A minibinder for a helical face of a hemerythrin-like domain

The binder covers a helical surface of a hemerythrin-like domain-containing protein from Chitinophagaceae. There, leucines, an alanine and a threonine form a largely nonpolar patch, accompanied by a tyrosine and by charged side chains, mostly lysine and arginine. All structures and binding effects described here are computed, and none is measured.

The target sequence is: MEHSRSLQVLSWQHKEDRLKCREFLRDIQQQRDKSTIRQRIVQFWKNELQKHVDAEEAILFPFLQKHQFSYNYINVLKREHDTIRLLAERLSRNDEDYYLYKAFIKLVDQHSHFEDEIIFRKMEEDIPQHELSQLNVSMAAVTK

The starting binder, 80 residues long, is: MEEVLKLFKEVKKLLPGADADKIYQVALLGVVVSKDDEFITDEELADNLGGFAAMFGFSEKQQEVIKKVFRAYLKAKREQ

Predicted complex (target, then binder):
Amino acid sequence: MEHSRSLQVLSWQHKEDRLKCREFLRDIQQQRDKSTIRQRIVQFWKNELQKHVDAEEAILFPFLQKHQFSYNYINVLKREHDTIRLLAERLSRNDEDYYLYKAFIKLVDQHSHFEDEIIFRKMEEDIPQHELSQLNVSMAAVTK
Amino acid sequence: MEEVLKLFKEVKKLLPGADADKIYQVALLGVVVSKDDEFITDEELADNLGGFAAMFGFSEKQQEVIKKVFRAYLKAKREQ
């Protein structure tokens, strides 16, 4: 979902992550080589997704706290990140259970959707555009 | 989020002494894995959720409670 130019970097990152997740789910459904799919998912976490999760925790979550977003939303985001990290740690142990990889990818997709459709929309309603633009610059600087 | 809280509350009622954060994480995964986009039976979904519960340290008895609640959730979801 496209958002204002103020949050464009964050929204683009979620779009890329969700497209990747859909590719993985299609590959799993088509029963492509499990070893290759597993390796690609682990590399996706290590090289791309972990940076996004880290940047959100370092920059986005304090920004939401500064603007007095409901701690229920922030707690949901934190619990989803904790769950993503817990699954990612198990993927790194070369776990053979394929439902684990599928659940990880679905969780990442749902998490990105929640941020775009609920969190970012509310940010655009409640927070001045110039502060959103500053956030966007800060996020771009650490996730390049 | 509303679906996750519903499932969390049902599990919490039956496992009131269990770690609430772990119950929430299992409920989250249950809702996530139940979304349309795959050819999997409700029984297979429940078995997979039992596996997640085992991973989070729930006992076999607790796993069966979680699966039972989740099967009821899946049935209710289809009847809507």

From the binder's second helix, Leu28, Leu29, Val32 and Val33 cover target Thr83, Leu87, Ala103 and Leu107. From its third helix, Asn48, Phe52, Met55 and Phe56 reach target Leu86, Leu87, Arg90, Tyr99 and Leu100. Binder Asp21 and Asp37 form salt bridges with target Arg79 and Lys106. Each round mutates the current lead, the best design so far, and is judged against it.

Round 1 makes Val32Ala/Asp37Glu/Met55Ile, which scores above the starting design. Ala32 keeps valine's contacts with target Lys106, Leu107 and Gln110. In the binder's loop, Glu37 pairs with both target Lys102 and Lys106, where the shorter aspartate reached only Lys106. Ile55 preserves methionine's packing but loses a backbone hydrogen bond to target Arg90. The added salt bridge is a plausible source of the gain, although the mutations are not tested separately. All three pass into the current lead.

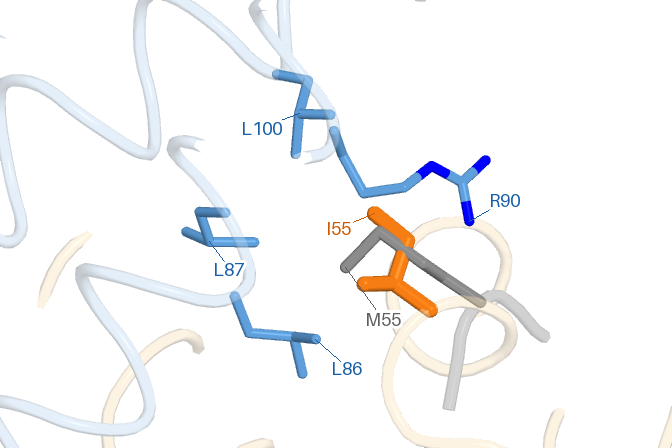
Met55Ile beside target Leu86, Leu87, Arg90 and Leu100, with the old side chain gray, the new one orange and target residues blue. In every panel, a dashed line is a polar contact in that particular model; the text goes by what most predictions agree on, which may be fewer bonds.

In round 2, Val31Glu/Lys35Gln/Phe39Thr is predicted to destabilize the complex greatly. Position 31 only grazes target Gln110 with either side chain. Gln35 loses the backbone hydrogen bond that Lys35 made to target Lys106, and Thr39 gives up phenylalanine's packing against target Gln29. Binder Val33 and Glu37 also lose their bonds to that lysine, suggesting that the loop's attachment is disturbed as a whole.

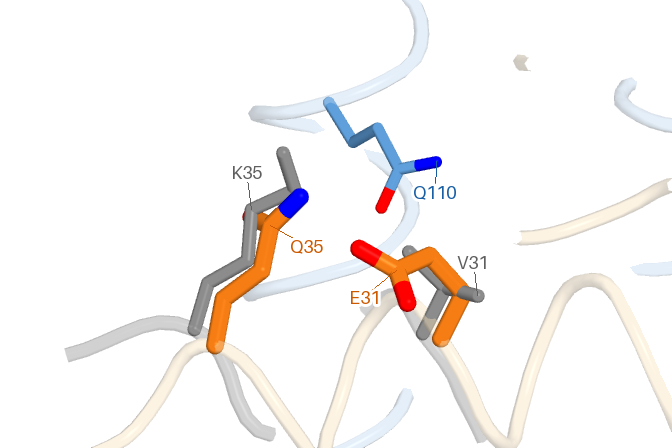
Lys35Gln and Val31Glu with target Gln110.

Round 3 tests Asn48Asp alone, and it scores far below the current lead. Asn48 rests against target Tyr99, whereas the variant cannot be placed reliably on the target. Because the two side chains are nearly the same size, the new negative charge is the likelier cause, but there are no modelled contacts to confirm this.

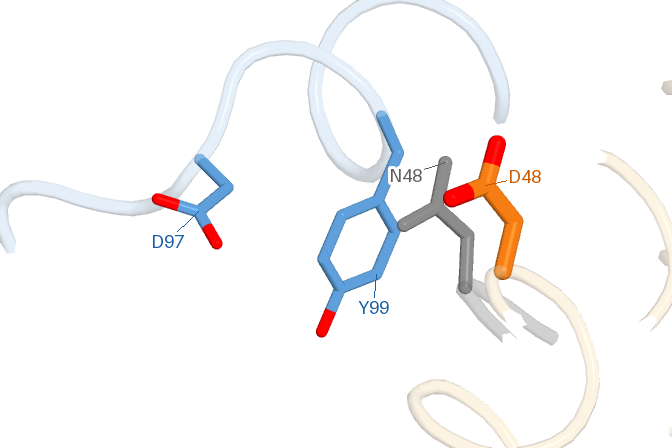
Asn48Asp with target Asp97 and Tyr99.

Lys35Arg/Ile55Tyr/Phe56Val, in round 4, scores far below the current lead. Arg35 retains the backbone hydrogen bond to target Lys106. Tyr55 meets target Leu86 and Arg90 but leaves Leu87 and Leu100, which isoleucine covered. Val56 only brushes target Leu86, where phenylalanine lay against both Leu86 and Thr83, and binder Leu28 loses target Thr83 and Leu107. Poorer coverage of the nonpolar patch probably accounts for the drop.

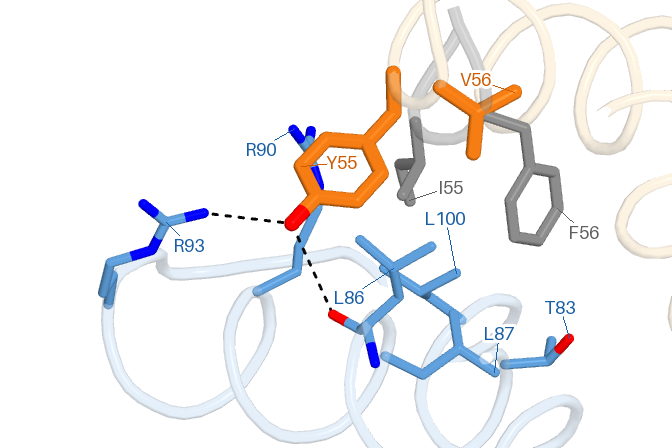
Ile55Tyr and Phe56Val among target Thr83, Leu86, Leu87, Arg90 and Leu100.

Round 5 introduces Val33Ile, with essentially no change in predicted stability. Both residues touch target Ala103 and make a backbone hydrogen bond to Lys106. The extra carbon finds no new partner, and the current lead keeps valine.

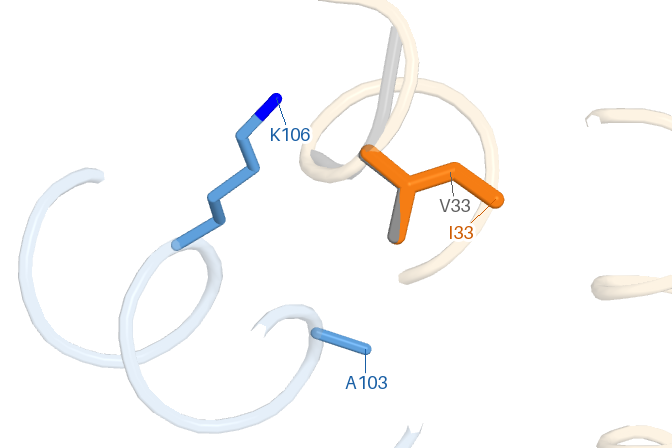
Val33Ile beside target Ala103 and Lys106.

Round 6 combines Ala32Val/Glu37Asp/Phe56Val and scores about level with the current lead, which is retained. Val32 keeps target Lys106 and Leu107 but loses Gln110. Asp37 forms neither of glutamate's salt bridges, and Val56 holds target Leu86 without Thr83. Neighbors appear to compensate: binder Asp36 now pairs with target Lys102, and binder Phe52 extends to target Leu86. Valine at 56 is thus tolerated in this setting, so it cannot simply be blamed for round 4.

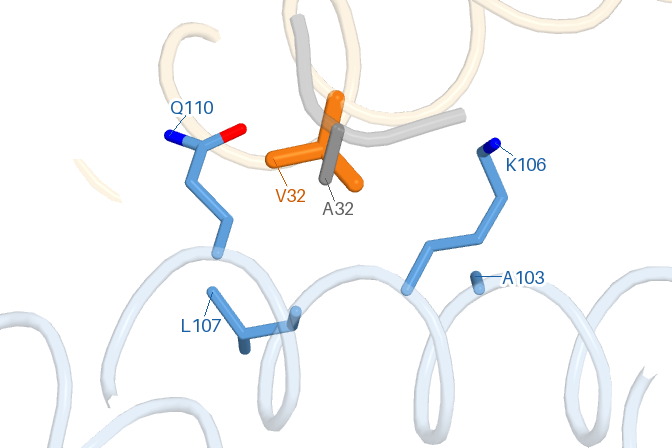
Ala32Val among target Ala103, Lys106, Leu107 and Gln110.

The single mutation of round 7, Leu28Gln, is predicted to destabilize the complex. Like leucine, glutamine lies against target Glu80, Thr83 and Leu107, and it adds a hydrogen bond to Thr83 and a backbone one to Gln110. A likely explanation is that stripping water from an amide at this partly nonpolar site costs more than the new bonds return.

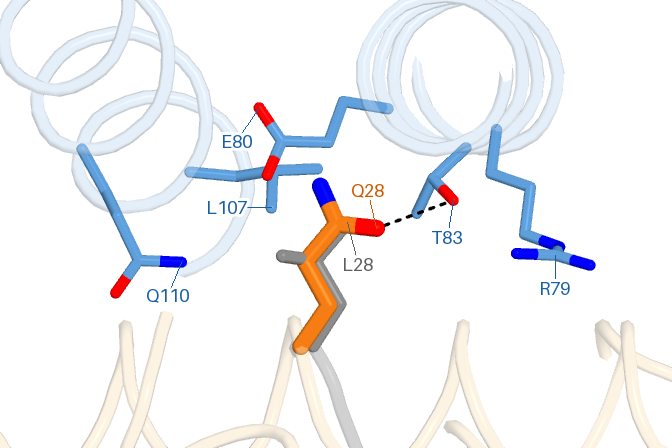
Leu28Gln with target Arg79, Glu80, Thr83, Leu107 and Gln110.

With Ala32Gly/Phe39Leu/Phe56Ile, round 8 scores far below the current lead. No dependable arrangement of the two chains emerges. Glycine removes the methyl group facing target Leu107 and may loosen the second helix, while the other mutations remove rings that met target Gln29, Thr83 and Leu86. Their separate effects remain unknown.

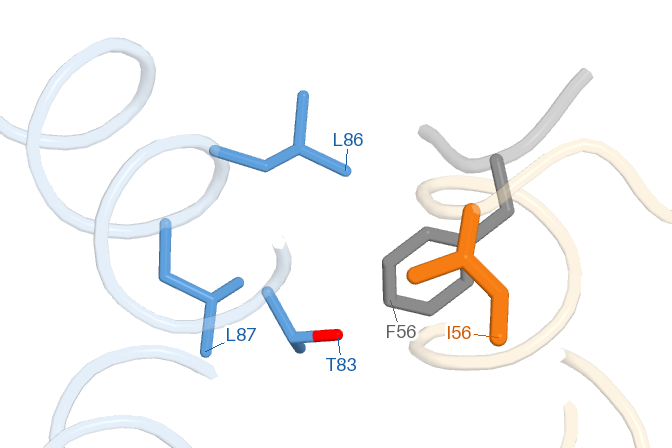
Phe56Ile with target Thr83, Leu86 and Leu87.

Round 9 makes Leu28Lys/Leu29Tyr/Ile55Met, and the prediction is a large destabilization, with the binder's placement left uncertain. Lysine brings a charge to the site against target Thr83 and Leu107, and tyrosine adds bulk where binder Leu29 met target Leu87 and Ala103. Either seems a likelier cause than Met55, which the starting design accommodates.

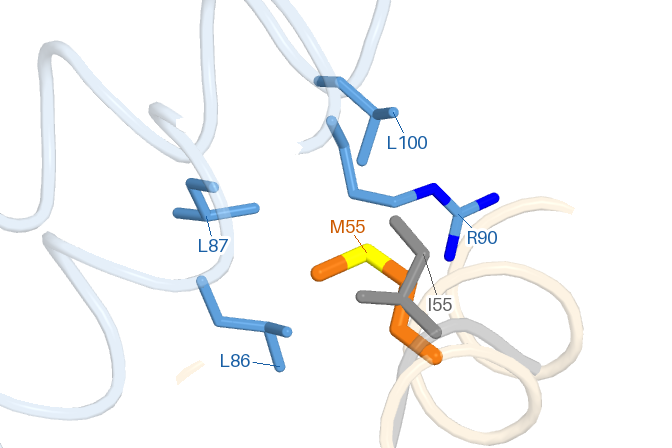
Ile55Met with target Leu86, Leu87, Arg90 and Leu100.

Ala32Tyr, tested alone in round 10, scores below the current lead. Tyrosine keeps target Leu107 and Gln110, leaves Lys106, and reaches Glu80 with a hydrogen bond. Meanwhile binder Gln25 and Phe56 both lose target Thr83. The large ring may shift the binder enough that a local gain costs packing elsewhere.

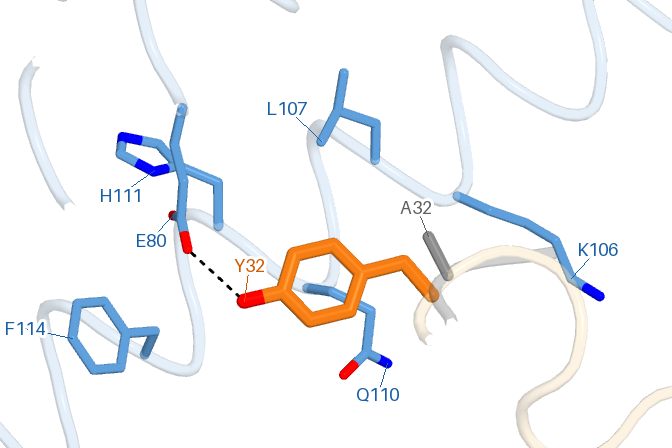
Ala32Tyr among target Glu80, Lys106, Leu107, Gln110, His111 and Phe114.

In round 11, Gln25Asn/Asp36Tyr/Ile55Met is predicted to destabilize the complex severely. In the current lead, Gln25 rests on target Thr83, Asp36 skims target Lys106, and Ile55 covers target Leu87, Arg90 and Leu100. The variant yields no trustworthy bound structure, so contacts cannot identify the cause.

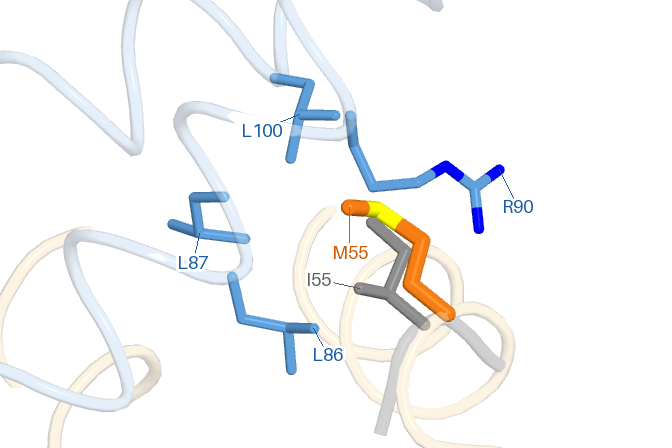
Ile55Met with target Leu86, Leu87, Arg90 and Leu100, the variant superimposed on the earlier design's pose.

Round 12 tests Phe39Gln, which is predicted to stabilize the complex. Glutamine still lies against target Gln29 and adds a hydrogen bond to that residue's backbone, which a phenyl ring cannot make. Binder Leu28 also gains a backbone hydrogen bond to target Gln110. In contrast to position 28, this loop site seems to suit an amide, perhaps because it can bond while staying partly hydrated. Gln39 joins the current lead.

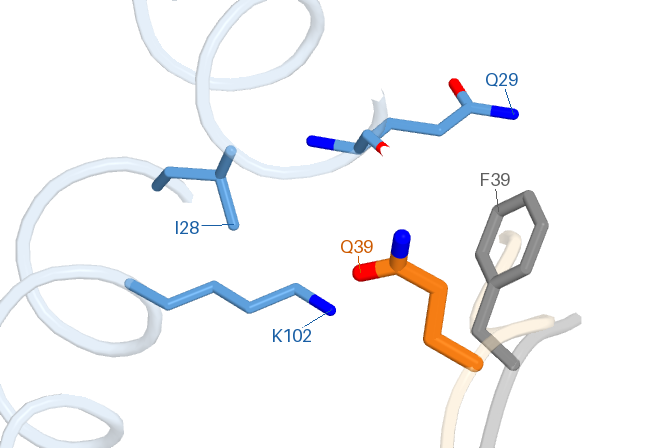
Phe39Gln with target Ile28, Gln29 and Lys102.

Met1Ile/Leu28Ala/Glu37Tyr follows in round 13 and scores far below the current lead. Its binding geometry is unresolved, so only the old contacts offer clues. Met1 touched target Tyr73 and Phe114, Leu28 covered target Glu80, Thr83 and Leu107, and Glu37 paired with target Lys102 and Lys106. Alanine offers much less packing surface and tyrosine has no negative charge, so several attachments may fail together.

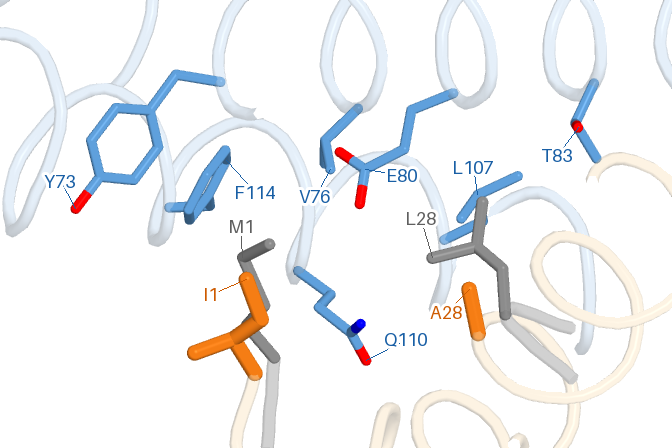
Met1Ile and Leu28Ala with target Tyr73, Val76, Glu80, Thr83, Leu107 and Phe114.

For Phe56Asn in round 14, a large destabilization is predicted. Phenylalanine lay against target Thr83 and Leu86, and with asparagine the binder has no well-defined position. Since valine was tolerated in round 6, the site probably needs nonpolar character more than it needs a ring.

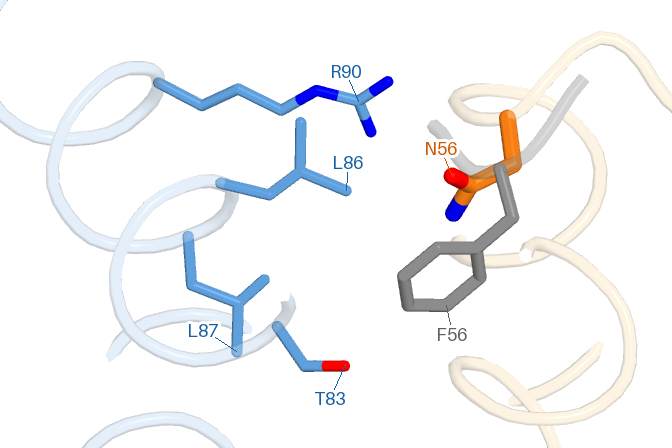
Phe56Asn with target Thr83, Leu86, Leu87 and Arg90.

Round 15 brings Leu14Ala/Asp21Val/Phe52Leu, which scores above the current lead. Position 14, in the first helix, has no lasting target contact before or after. Val21 replaces the salt bridge to target Arg79 with packing against it. Leu52 keeps target Tyr99 and Leu100 but loses Ala103, and binder Ala32, Ile40 and Ile55 lose target Lys106, Tyr99 and Leu100, respectively. These contacts do not explain the gain. All three mutations are carried forward.

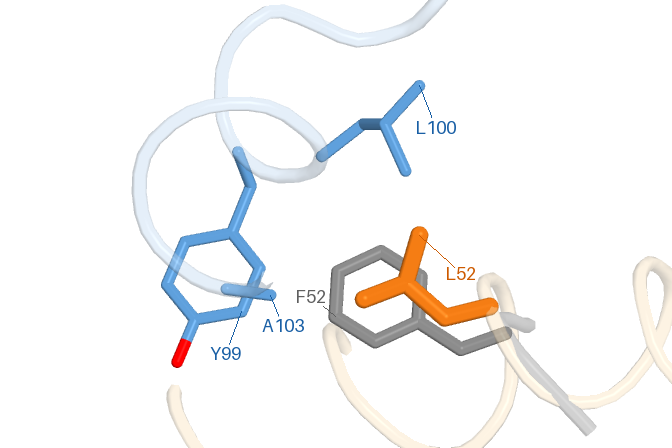
Phe52Leu beside target Tyr99, Leu100 and Ala103.

In round 16, Gln25Leu/Val31Asn/Glu37Gln scores far below the current lead. Leu25 makes only glancing contacts around target Thr83, where glutamine was seated, and Asn31 loses a faint touch on target Gln110. Neutral Gln37 releases target Lys102 and Lys106, although binder Asp36 takes over both. Binder Leu28 also loses target Thr83 and Leu107, and binder Leu29 loses target Leu87, so weakened helix packing may matter more than the exchange of salt bridges.

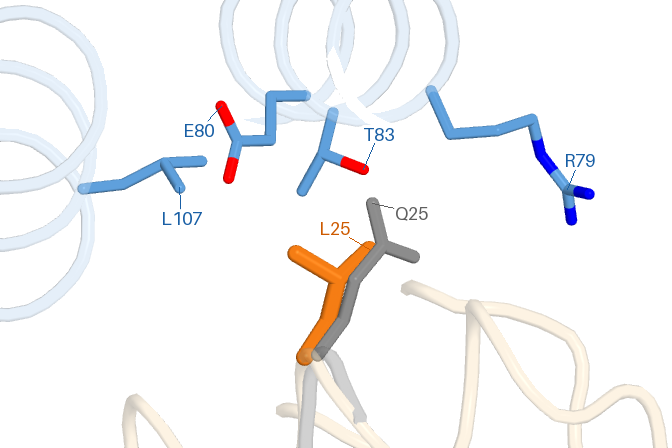
Gln25Leu with target Arg79, Glu80, Thr83 and Leu107, the old binder superimposed on the new pose.

Asp36Glu/Leu52Phe/Phe56Ile, in round 17, is predicted to destabilize the complex strongly. Glu36 trades a slight contact with target Lys106 for a salt bridge to Lys102, and Phe52 regains target Ala103. However, Ile56 scarcely reaches target Leu86, whereas phenylalanine spanned Thr83, Leu86 and Leu87. Binder Leu29 loses target Leu87, and binder Ala32 loses target Leu107 and Gln110. The lost packing appears to outweigh the additions.

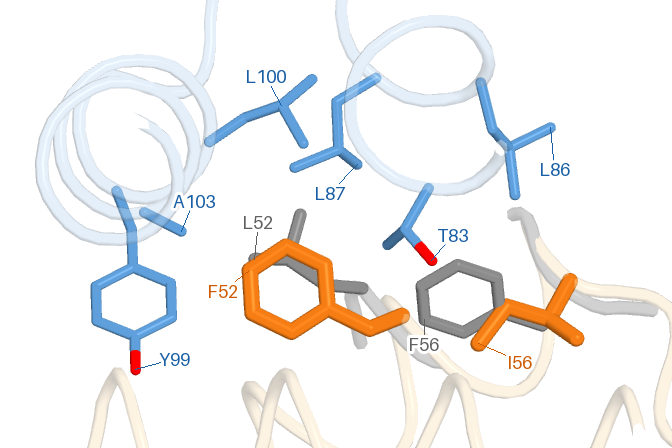
Leu52Phe and Phe56Ile among target Thr83, Leu86, Leu87, Tyr99, Leu100 and Ala103.

Round 18 tests Gln25Arg, which scores about the same as the current lead. Arginine maintains the contact with target Thr83 and extends to Leu86, but forms no salt bridge. Glutamine stays.

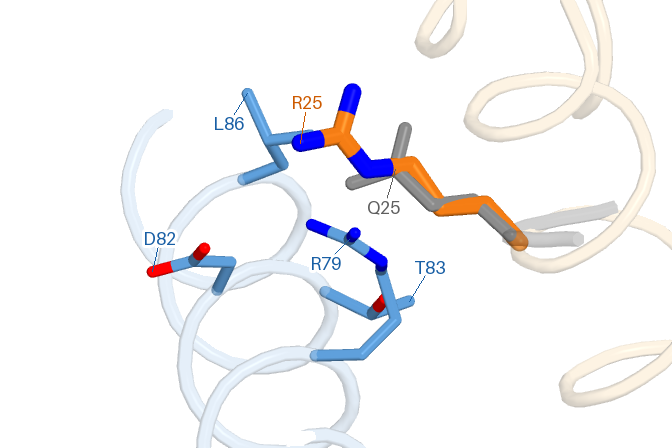
Gln25Arg with target Arg79, Asp82, Thr83 and Leu86.

The best design overall is the one from round 15, which carries Leu14Ala/Asp21Val/Val32Ala/Asp37Glu/Phe39Gln/Phe52Leu/Met55Ile. It scores far above the starting design, and its interface is predicted with confidence.

Its sequence is: MEEVLKLFKEVKKALPGADAVKIYQVALLGVAVSKDEEQITDEELADNLGGLAAIFGFSEKQQEVIKKVFRAYLKAKREQ

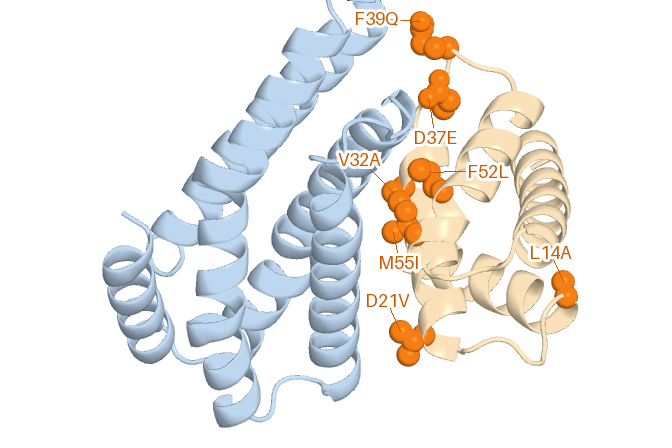
The whole final complex, with the target pale blue, the binder pale orange and the side chains that differ from the start as orange spheres.

Against this target, the predictions favor two binder helices that cover the nonpolar patch closely. On the second helix, that means Leu28 against target Thr83 and Leu107, Leu29 against target Leu87 and Ala103, a small side chain such as alanine at 32, and valine or isoleucine at 33. On the third, it means neutral Asn48 against target Tyr99 and nonpolar residues at 52, 55 and 56, with phenylalanine at 56 giving the broadest coverage of target Thr83, Leu86 and Leu87 among those tried. In the intervening loop, the predictions favor an acid within reach of target Lys102 and Lys106, and glutamine at 39 beside target Gln29. Of the retained mutations, only Phe39Gln is shown to help on its own.

The predictions disfavor polar replacements at binder positions 28 and 56, aspartate at 48, and a large ring at 32. They also weigh against gaining a hydrogen bond or salt bridge at the expense of the central nonpolar packing.